# Variants of an antibody Fv against a Coat F domain-containing protein

The target was a Coat F domain-containing protein from Thermoactinomycetaceae.

Target sequence: MDFDQDEYKSLFMALQAREEMIIETMKQMFESISQETQVPRVEKMLNEIYDGWQALQQNRQLQKKIQQTLHQPKNVKVLK

Starting Fv, with VH and VL each numbered sequentially: VH: QVQLQQSGPRLVRPSQTLSLTCAISGDSDTSLWSTVSWIRQSPSRGLEWLGRTYPELPGADDYAVSVKSRITVNPDTSRNQFTLQLNSVTPEDTALYYCARTVRKSFLDAPYFLYWGQGTLVTVSS VL: QSALTQPASVSGSPGQSITISCTGTSSDVRYIPFLSWYQQHPDKAPKVLLYEVSKRASGVSSRFSGSKSGNTASLTISGLQAEDQADYHCSSYAGKNTLVFGGGTKLTVL

A model of the two together, with the target as the first chain:
């Protein structure tokens, strides 16, 4: 499947919106964890933060690949 | 199996506080990302999202800009019973009010309203 | 004013396919992947049909399908039936931890 430049730009913007959502949710969790006193709940929150961090890193790696593709206009046909 | 049961007054006078309650039963979800929202519906505005709380993250609330100065969701940090407080109401706040629950299993999931309460019609009038 | 625009009404006959659109502004194209669709019969609460544009909620008939193009998401109902007569709403993440609804579309089955 060949993607054109507009399709790559749309995907890049969707990944940025998802990153924004992840970061805003993590920020809320960090604010709540500072007020939490029960150890099992703190541990649950830390595990969820770790999962969110991994998702954020994967999202950023995809954004970087797409951004590199967009700076090579003649090579927008295939994303690897 | 999951049920959201709403309660609260049907008539509120202008300048008073509208207070509605949403009780959730049959829900075993403990995801930190899941929310309870309040949504209202009127003929002139359609469905309008007002705000949300995260049952597993007490104090983490989000509000629509249009009501942010007047609204509080889940003020006593309950995980199974949620309250909407809307201060200084006017006749423009007359609407059918719903609570709705989002279930999100991860950061990657888009939020959507899976479970809804039955609705409470609130009239703001003298 | 809603950031998601829907036609006020659409109509179709039994057995036909109909499509309901939900259009964001050009700056909202990035949020379309978070779009969900709801069906609301008179005097009932909304019920989710689709989420993430095209994923059907549990128990929802395959007659309901979703797609997107640019800043527009579409709900298609194939094999239209009388019980499909209802209001249809779209909703999406709108940035900054907020959500919005479209204005709603009344579907009439002729």
């Amino acid at each position: 499947m060949d993607f054109d430049q507009d399709e790559y730009k749309s995907l890049f913007m969707a990944l940025q919106a998802r990153e924004e959502m992840i970061i805003e949710t993590m920020k809320q969790m960090f604010e709540s964890i500072s007020q939490e006193t029960q150890v099992p709940r703190v541990e649950k929150m830390l595990n969820e933060i770790y999962d969110g961090w991994q998702a954020l890193q994967q999202n950023r790696q995809l954004q970087k690949k797409i951004q590199q593709t967009l700076h090579q206009p003649k090579n927008v046909k295939v994303l690897k | 199996q999951v049920q959201l049961q709403q309660s609260g007054p049907r008539l509120v006078r202008p300048s008073q506080t509208l207070s509605l309650t949403c009780a959730i039963s049959g829900d075993s979800d403990t995801s930190l990302w899941s929310t309870v929202s309040w949504i209202r519906q009127s003929p002139s505005r359609g469905l309008e999202w007002l705000g949300r709380t995260y049952p597993e993250l007490p104090g983490a609330d989000d509000y629509a800009v249009s009501v942010k100065s007047r609204i509080t969701v889940n003020p006593d940090t309950s995980r199974n019973q949620f309250t909407l407080q809307l201060n200084s109401v006017t006749p423009e706040d007359t609407a059918l009010y719903y609570c709705a629950r989002t279930v999100r299993k991860s950061f990657l999931d888009a939020p959507y309203f899976l479970y809804w309460g039955q609705g409470t019609l609130v009239t703001v009038s003298s | 004013q809603s950031a998601l625009t829907q036609p006020a009404s659409v109509s179709g006959s039994p057995g036909q396919s109909i499509t309901i659109s939900c259009t964001g502004t050009s700056s909202d194209v990035r949020y379309i992947p978070f779009l969900s669709w709801y069906q609301q019969h008179p005097d009932k609460a909304p019920k989710v049909l689709l989420y993430e544009v095209s994923k059907r909620a549990s128990g929802v008939s395959s007659r309901f399908s979703g797609s997107k193009s640019g800043n527009t998401a579409s709900l298609t109902i194939s094999g239209l039936q009388a019980e499909d007569q209802a209001d249809y709403h779209c909703s999406s993440y709108a940035g900054k931890n907020t959500l919005v609804f479209g204005g709603g579309t009344k579907l009439t089955v002729l």

All structures and binding effects described here were predicted computationally, and none was measured.

## Trial 1. VL N97Y

The CDR-L3 mutation VL N97Y gave a predicted gain in binding over the starting design. The asparagine had rested against target E24 alone, whereas the tyrosine lay across target E24 and Q28 and hydrogen-bonded to E24 through its backbone. Nearby, VL Y93 came into contact with target E24 and the VL K96 backbone bonded to target E20, although VH T30 lost a hydrogen bond to target K44. The larger ring probably covered more of the helix and helped seat the loop. This variant became the template, the design on which further mutations were made.

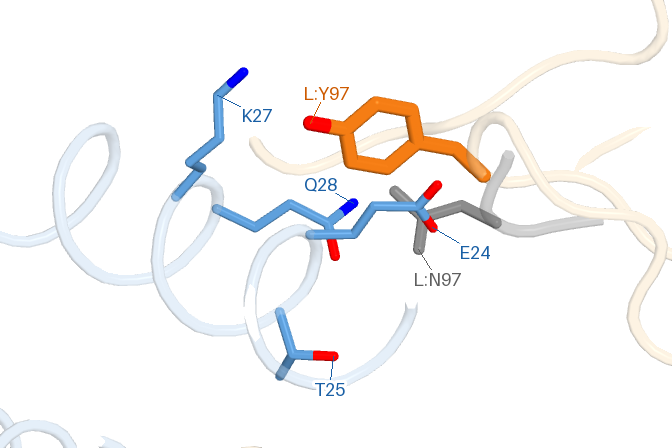
VL N97Y beside target E24, T25, K27 and Q28, with the old side chain in gray, the new one in orange and target residues in blue. Each close-up shows one of several predicted models, with close polar atoms joined by dashes; the text counts only contacts that most of the models share.

## Trial 2. VH E56Q

With VH E56Q in CDR-H2, predicted binding was essentially unchanged. The glutamate's salt bridge to target R41 became a hydrogen bond from glutamine, and the backbone bond to R41 persisted. Elsewhere, VH F107 reached target M26 and M29, while VH W33 and Y54 lost hydrogen bonds to target E48 and Q28, respectively. A neutral polar partner appeared to serve the arginine about as well as a charged one. The template kept VH E56.

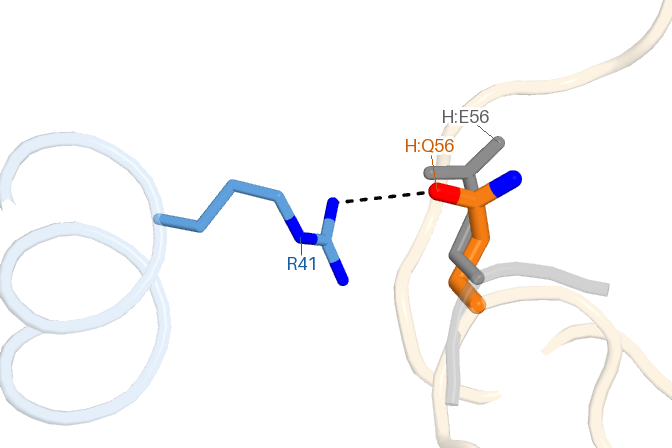
VH E56Q next to target R41.

## Trial 3. VH L32P, VH A60S and VL Y97N

Combining VH L32P, VH A60S and VL Y97N weakened predicted binding. In CDR-H1, the leucine had touched target M29, K44, M45 and E48, of which proline retained only M29 and E48. VH position 60 stayed at the fringe of the interface, and the VL reversion gave up the contact with target Q28 and the backbone bond to E24. That reversion undid the gain of trial 1 and probably contributed, but the individual effects could not be separated. The template was retained.

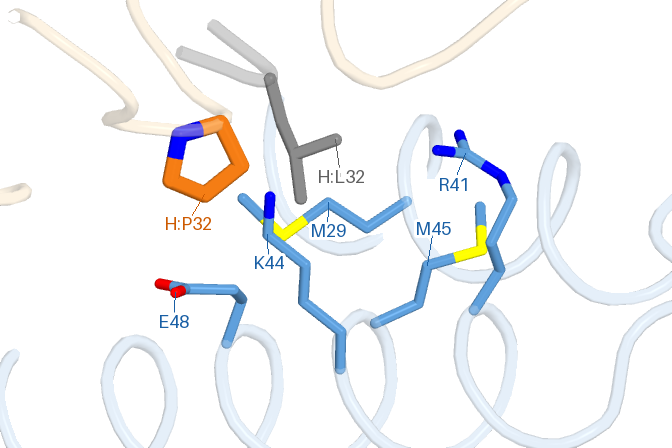
VH L32P among target M29, R41, K44, M45 and E48.

## Trial 4. VH L108R, VH D109E and VL K96F

A large predicted loss followed VH L108R, VH D109E and VL K96F, and none was kept. In the template, VH L108 in CDR-H3 sat against target I22 and A55, with a backbone bond to R18. VH D109 only grazed target M21, and the VL K96 backbone bonded to target E20 and E24. The variant could not be placed reliably, so its contacts were unknown. An arginine may have been poorly suited to a nonpolar patch beside the positive target R18.

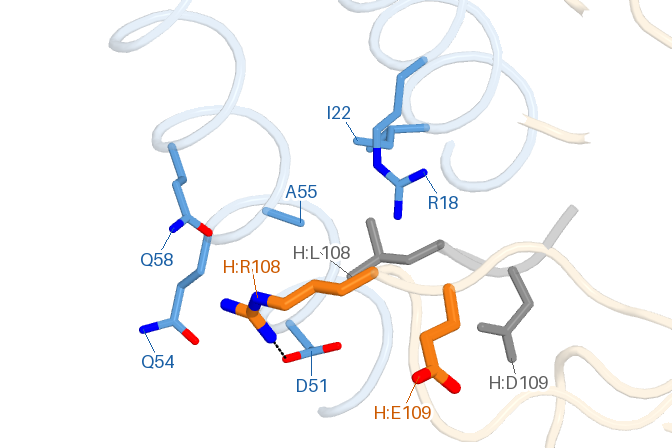
VH L108R and D109E with target R18, I22, D51 and A55.

## Trial 5. VH W33P, VH Y54G and VL Y97N

Predicted binding was weaker with VH W33P, VH Y54G and VL Y97N. Each mutation removed an aromatic ring from the interface. VH W33 had contacted target T25 and M29 and hydrogen-bonded to E48, VH Y54 had bonded to target Q28, and VL Y97 had covered target E24 and Q28. No dependable arrangement emerged for the variant. Reduced surface coverage and altered loop flexibility were both plausible causes, and the template stood.

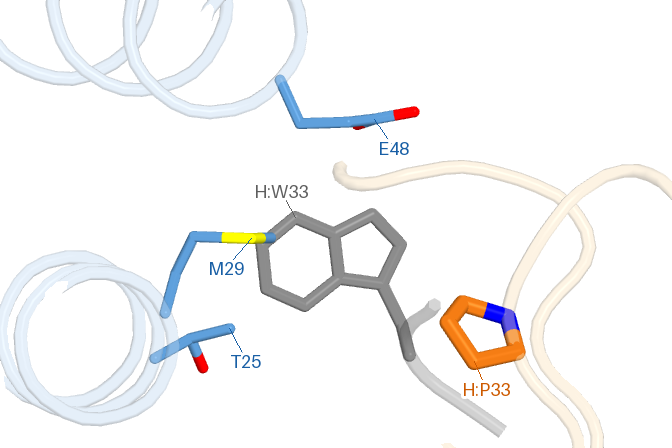
VH W33P, laid onto the template's pose, with target T25, M29 and E48.

## Trial 6. VL Y31I

On its own, VL Y31I in CDR-L1 made predicted binding much weaker. The tyrosine had lain against target A17 and E20 and hydrogen-bonded to E20. Isoleucine offers neither a flat ring nor a hydroxyl, which may explain the loss, although the variant's position was too uncertain to show which mattered. The tyrosine was kept.

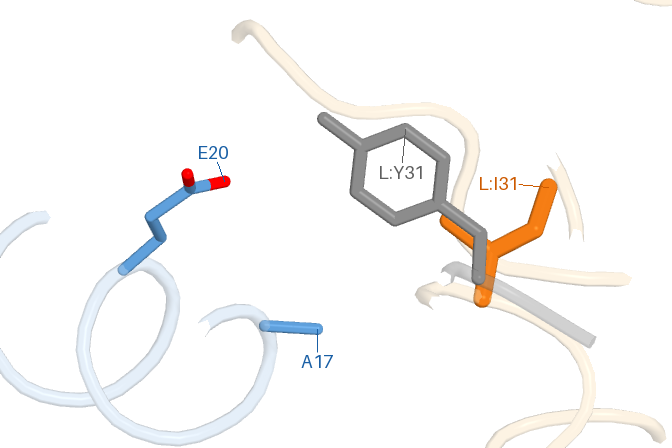
VL Y31I beside target A17 and E20.

## Trial 7. VH F107E, VH L108I and VL F34R

Together, VH F107E, VH L108I and VL F34R produced a large predicted loss and were not carried forward. VH F107 had occupied a surface formed by target I22, T25, D51, G52 and A55, with VH L108 alongside, while VL F34 had covered target A17, R18 and M21. The new complex could not be modelled with confidence. Both phenylalanine replacements put a charge at a largely nonpolar contact and near a like charge, target D51 or R18, making them likelier causes than the conservative VH L108I.

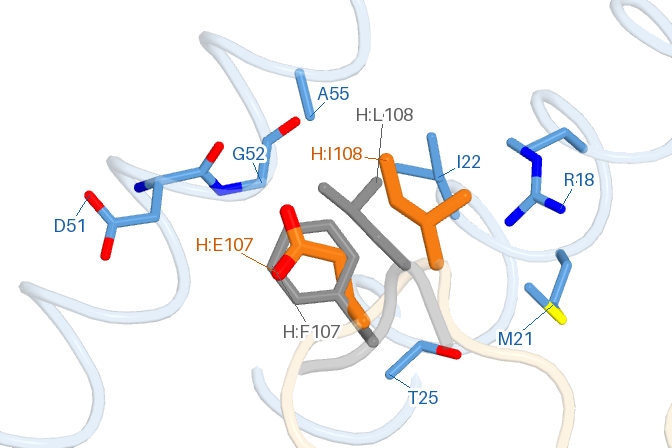
VH F107E and L108I, laid onto the template's pose, with target R18, I22, T25, D51 and A55.

## Trial 8. VH L57T

The CDR-H2 mutation VH L57T sharply weakened predicted binding. Leucine had nestled against target M29 and S32, and the threonine variant had no well-defined placement. A shorter, more polar side chain that branches at the β-carbon probably fitted the methionine surface poorly. VH L57 remained in the template.

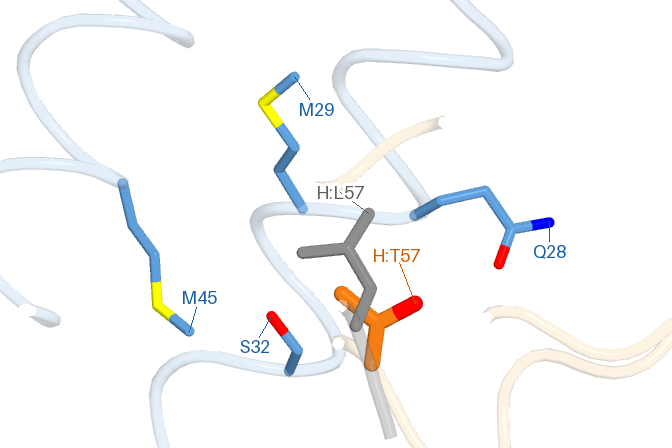
VH L57T near target Q28, M29, S32 and M45.

## Trial 9. VH F107W

Predicted binding was much stronger with VH F107W in CDR-H3. Tryptophan preserved the phenylalanine's contacts with target I22, T25, D51, G52 and A55 and extended to M26, M29 and E48. It also hydrogen-bonded to the backbone and side chain of target E48. The indole apparently filled the space between the helical segments more completely while supplying a donor that phenylalanine lacks.

In addition, VH R104 engaged target M21 and T25, and VH L57 reached target Q28. VH W33 lost its contact with target T25 and its bond to E48, and VH Y54 its bond to target Q28. The variant became the template.

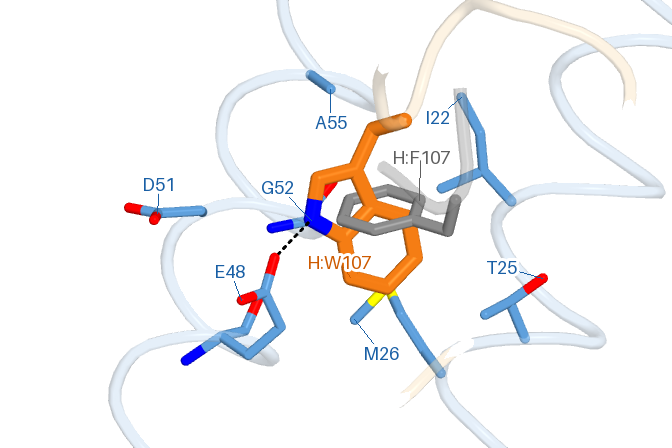
VH F107W among target I22, T25, M26, E48, D51, G52 and A55.

## Trial 10. VH L57V

VH L57V led to a large predicted loss and was set aside. Leucine had spanned target Q28, M29 and S32, but valine reached only M29, and VH W107 lost its bond to the target E48 side chain. Because nonpolar valine fared poorly, as threonine had, this position seemed to depend on leucine's length and shape beyond simple hydrophobicity.

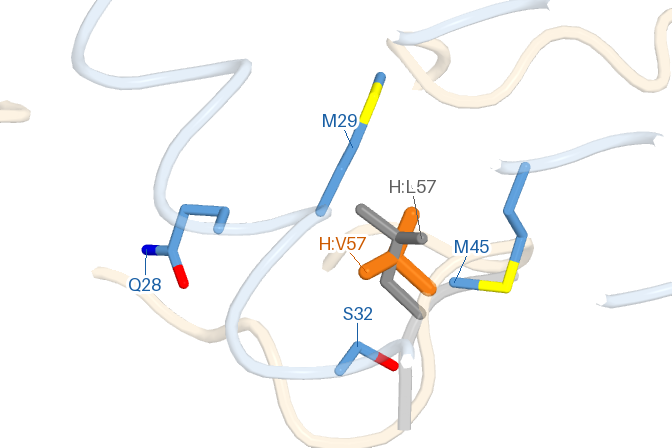
VH L57V near target Q28, M29, S32 and M45.

## Trial 11. VL K96G

After VL K96G in CDR-L3, predicted binding was far weaker. The lysine backbone had hydrogen-bonded to target E20 and E24, and glycine retained only the bond to E24. VH W107 also lost its packing against target E48, although VH P111 gained contact with target M21 and VL Y31 with target E20. These modest shifts did not fully explain the size of the loss, and glycine may have made the loop too flexible. The template kept the lysine.

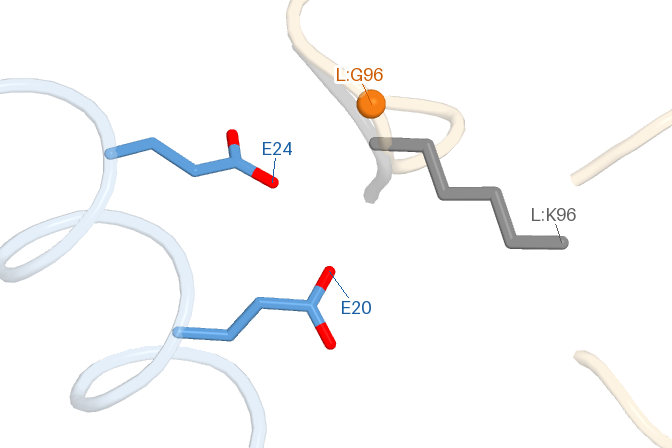
VL K96G beside target E20 and E24.

## Trial 12. VH L57V, VH G59N and VL Y31F

The combination of VH L57V, VH G59N and VL Y31F gave a large predicted loss, leaving the template unchanged. Valine again lost touch with target Q28 and S32. VH N59 hydrogen-bonded to target Q35, which glycine had scarcely reached, and VL F31 stayed against target A17 but could not bond to E20. Given trial 10, the valine alone could have accounted for the outcome, so the other mutations' effects remained unresolved.

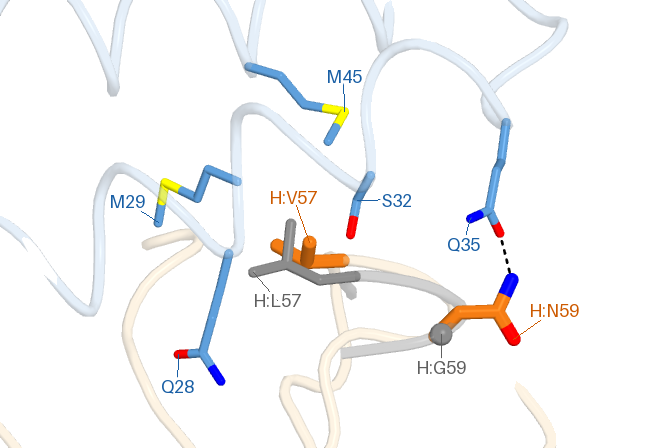
VH L57V and G59N with target Q28, M29, S32 and Q35.

## Trial 13. VH R104T

Predicted binding fell steeply with VH R104T in CDR-H3. Arginine had lain along target M21 and hydrogen-bonded to T25, whereas threonine made no consistent contact. VH W107 also lost target M29 and its bond to the E48 side chain, and VH L57 lost target Q28. The long arginine seemed both to reach the helix and to support other contacts, and it was retained.

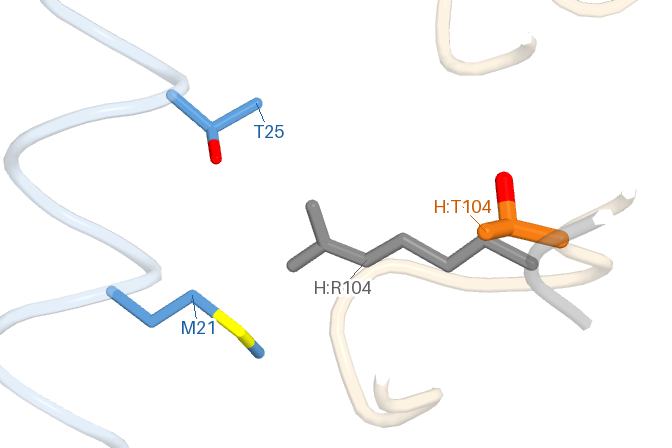
VH R104T beside target M21 and T25.

## Trial 14. VH L32P, VH W107F and VL Y97N

Introducing VH L32P, VH W107F and VL Y97N made predicted binding much weaker, and the template was kept. The set reversed the gains of trials 1 and 9 and removed the leucine that met target M29, K44, M45 and E48. No reliable model of the complex was obtained, but the reversions probably explained much of the loss. The proline's own share was again unknown.

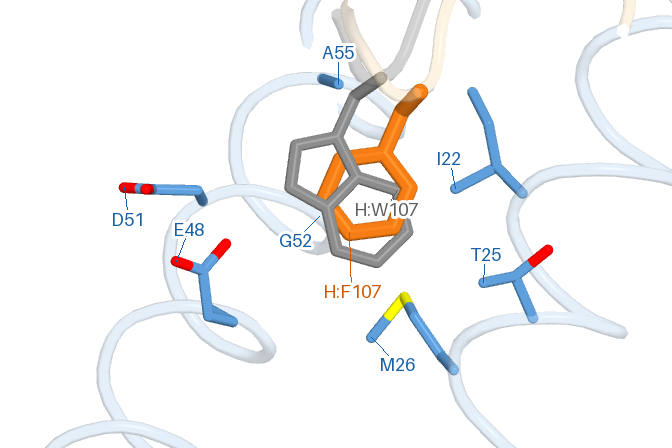
VH W107F among target I22, T25, M26, E48, D51, G52 and A55.

## Trial 15. VL Y93K

A large predicted loss resulted from VL Y93K in CDR-L3. Tyrosine had contacted target E20, M21 and E24 and hydrogen-bonded to E24. Lysine formed salt bridges with both glutamates but left M21, and the VL K96 backbone lost its bonds to target E20 and E24. Charge pairing apparently could not replace the ring's fit and the loop's backbone interactions. VL Y93 stayed.

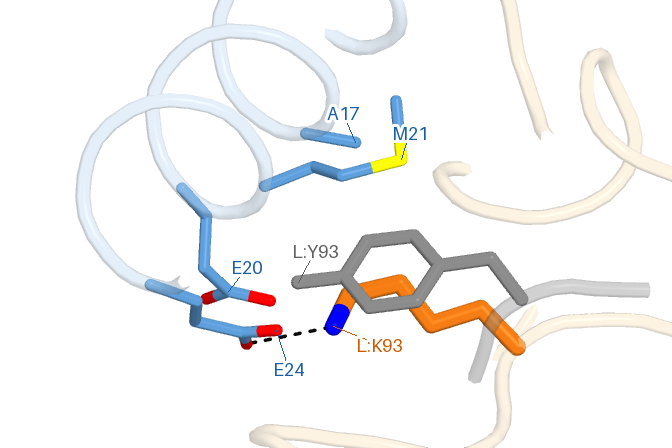
VL Y93K near target A17, E20, M21 and E24.

## Trial 16. VH W33L, VH L108I and VL V29W

With VH W33L, VH L108I and VL V29W, predicted binding was stronger. VH W33 had only skimmed the target in this template, and leucine settled against target M29. VH I108 leaned on target R18, giving up the leucine's backbone bond to R18 and contact with A55. VL W29 lost the valine's contact with target M13 and made no lasting replacement.

Next to it, however, VL R30 gained contact with target Q16 and a salt bridge to E20, and VL Y31 closed against target E20. Some packing was lost elsewhere, including that of VH W107 with target A55. A better fit at target M29 or a shift in CDR-L1 may have helped, but no single mutation could be credited. All three entered the template.

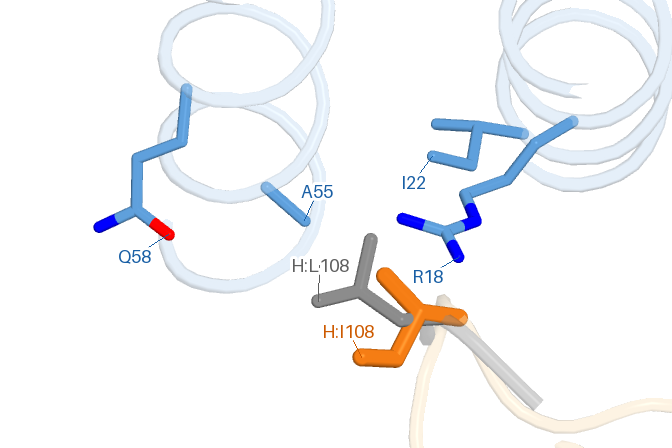
VH L108I with target R18, I22, A55 and Q58.

## Trial 17. VH I108F

VH I108F left predicted binding about the same. Phenylalanine kept the contact with target R18, restored the backbone bond to it and reached A55, which VH W107 also regained. The added contacts brought no evident benefit, suggesting that this site tolerated different hydrophobic shapes. The template kept isoleucine.

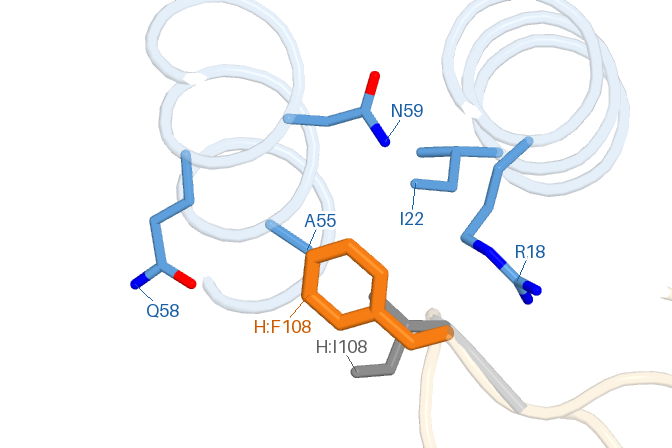
VH I108F with target R18, I22, A55, Q58 and N59.

## Final design and target preferences

The best design was the variant from trial 16, with much stronger predicted binding than the start and a confidently modelled interface. It carried VH W33L, F107W and L108I, together with VL V29W and N97Y.

Final sequence: VH: QVQLQQSGPRLVRPSQTLSLTCAISGDSDTSLLSTVSWIRQSPSRGLEWLGRTYPELPGADDYAVSVKSRITVNPDTSRNQFTLQLNSVTPEDTALYYCARTVRKSWIDAPYFLYWGQGTLVTVSS VL: QSALTQPASVSGSPGQSITISCTGTSSDWRYIPFLSWYQQHPDKAPKVLLYEVSKRASGVSSRFSGSKSGNTASLTISGLQAEDQADYHCSSYAGKYTLVFGGGTKLTVL

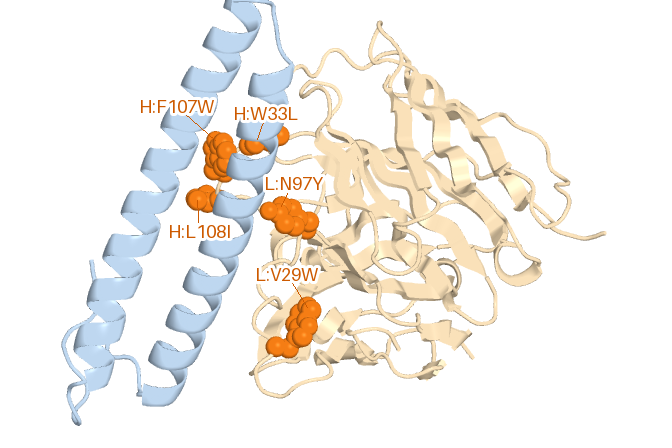
The final complex, with the target in pale blue, the binder in pale orange and side chains that differ from the start as orange spheres.

The predictions favored large side chains that covered the target's methionine-rich helices while hydrogen-bonding to adjacent polar groups. The clearest cases were tryptophan at VH 107, between the target I22–M29 and E48–G52 segments, and tyrosine at VL 97, over target E24 and Q28. Single mutations also supported leucine at VH 57 against target M29 and S32, arginine at VH 104 against target M21 and T25, and tyrosines at VL 31 and 93 along target A17–E24. Keeping VH L32 and VL F34 was supported only by combined mutations. There was more latitude at VH 56, which accepted glutamate or glutamine, and at VH 108, which accepted isoleucine or phenylalanine.

The predictions disfavored short β-branched residues at VH 57, VH 104 and VL 31, and glycine at VL 96. They also argued against exchanging interface aromatic rings for charged side chains, even where new salt bridges could form.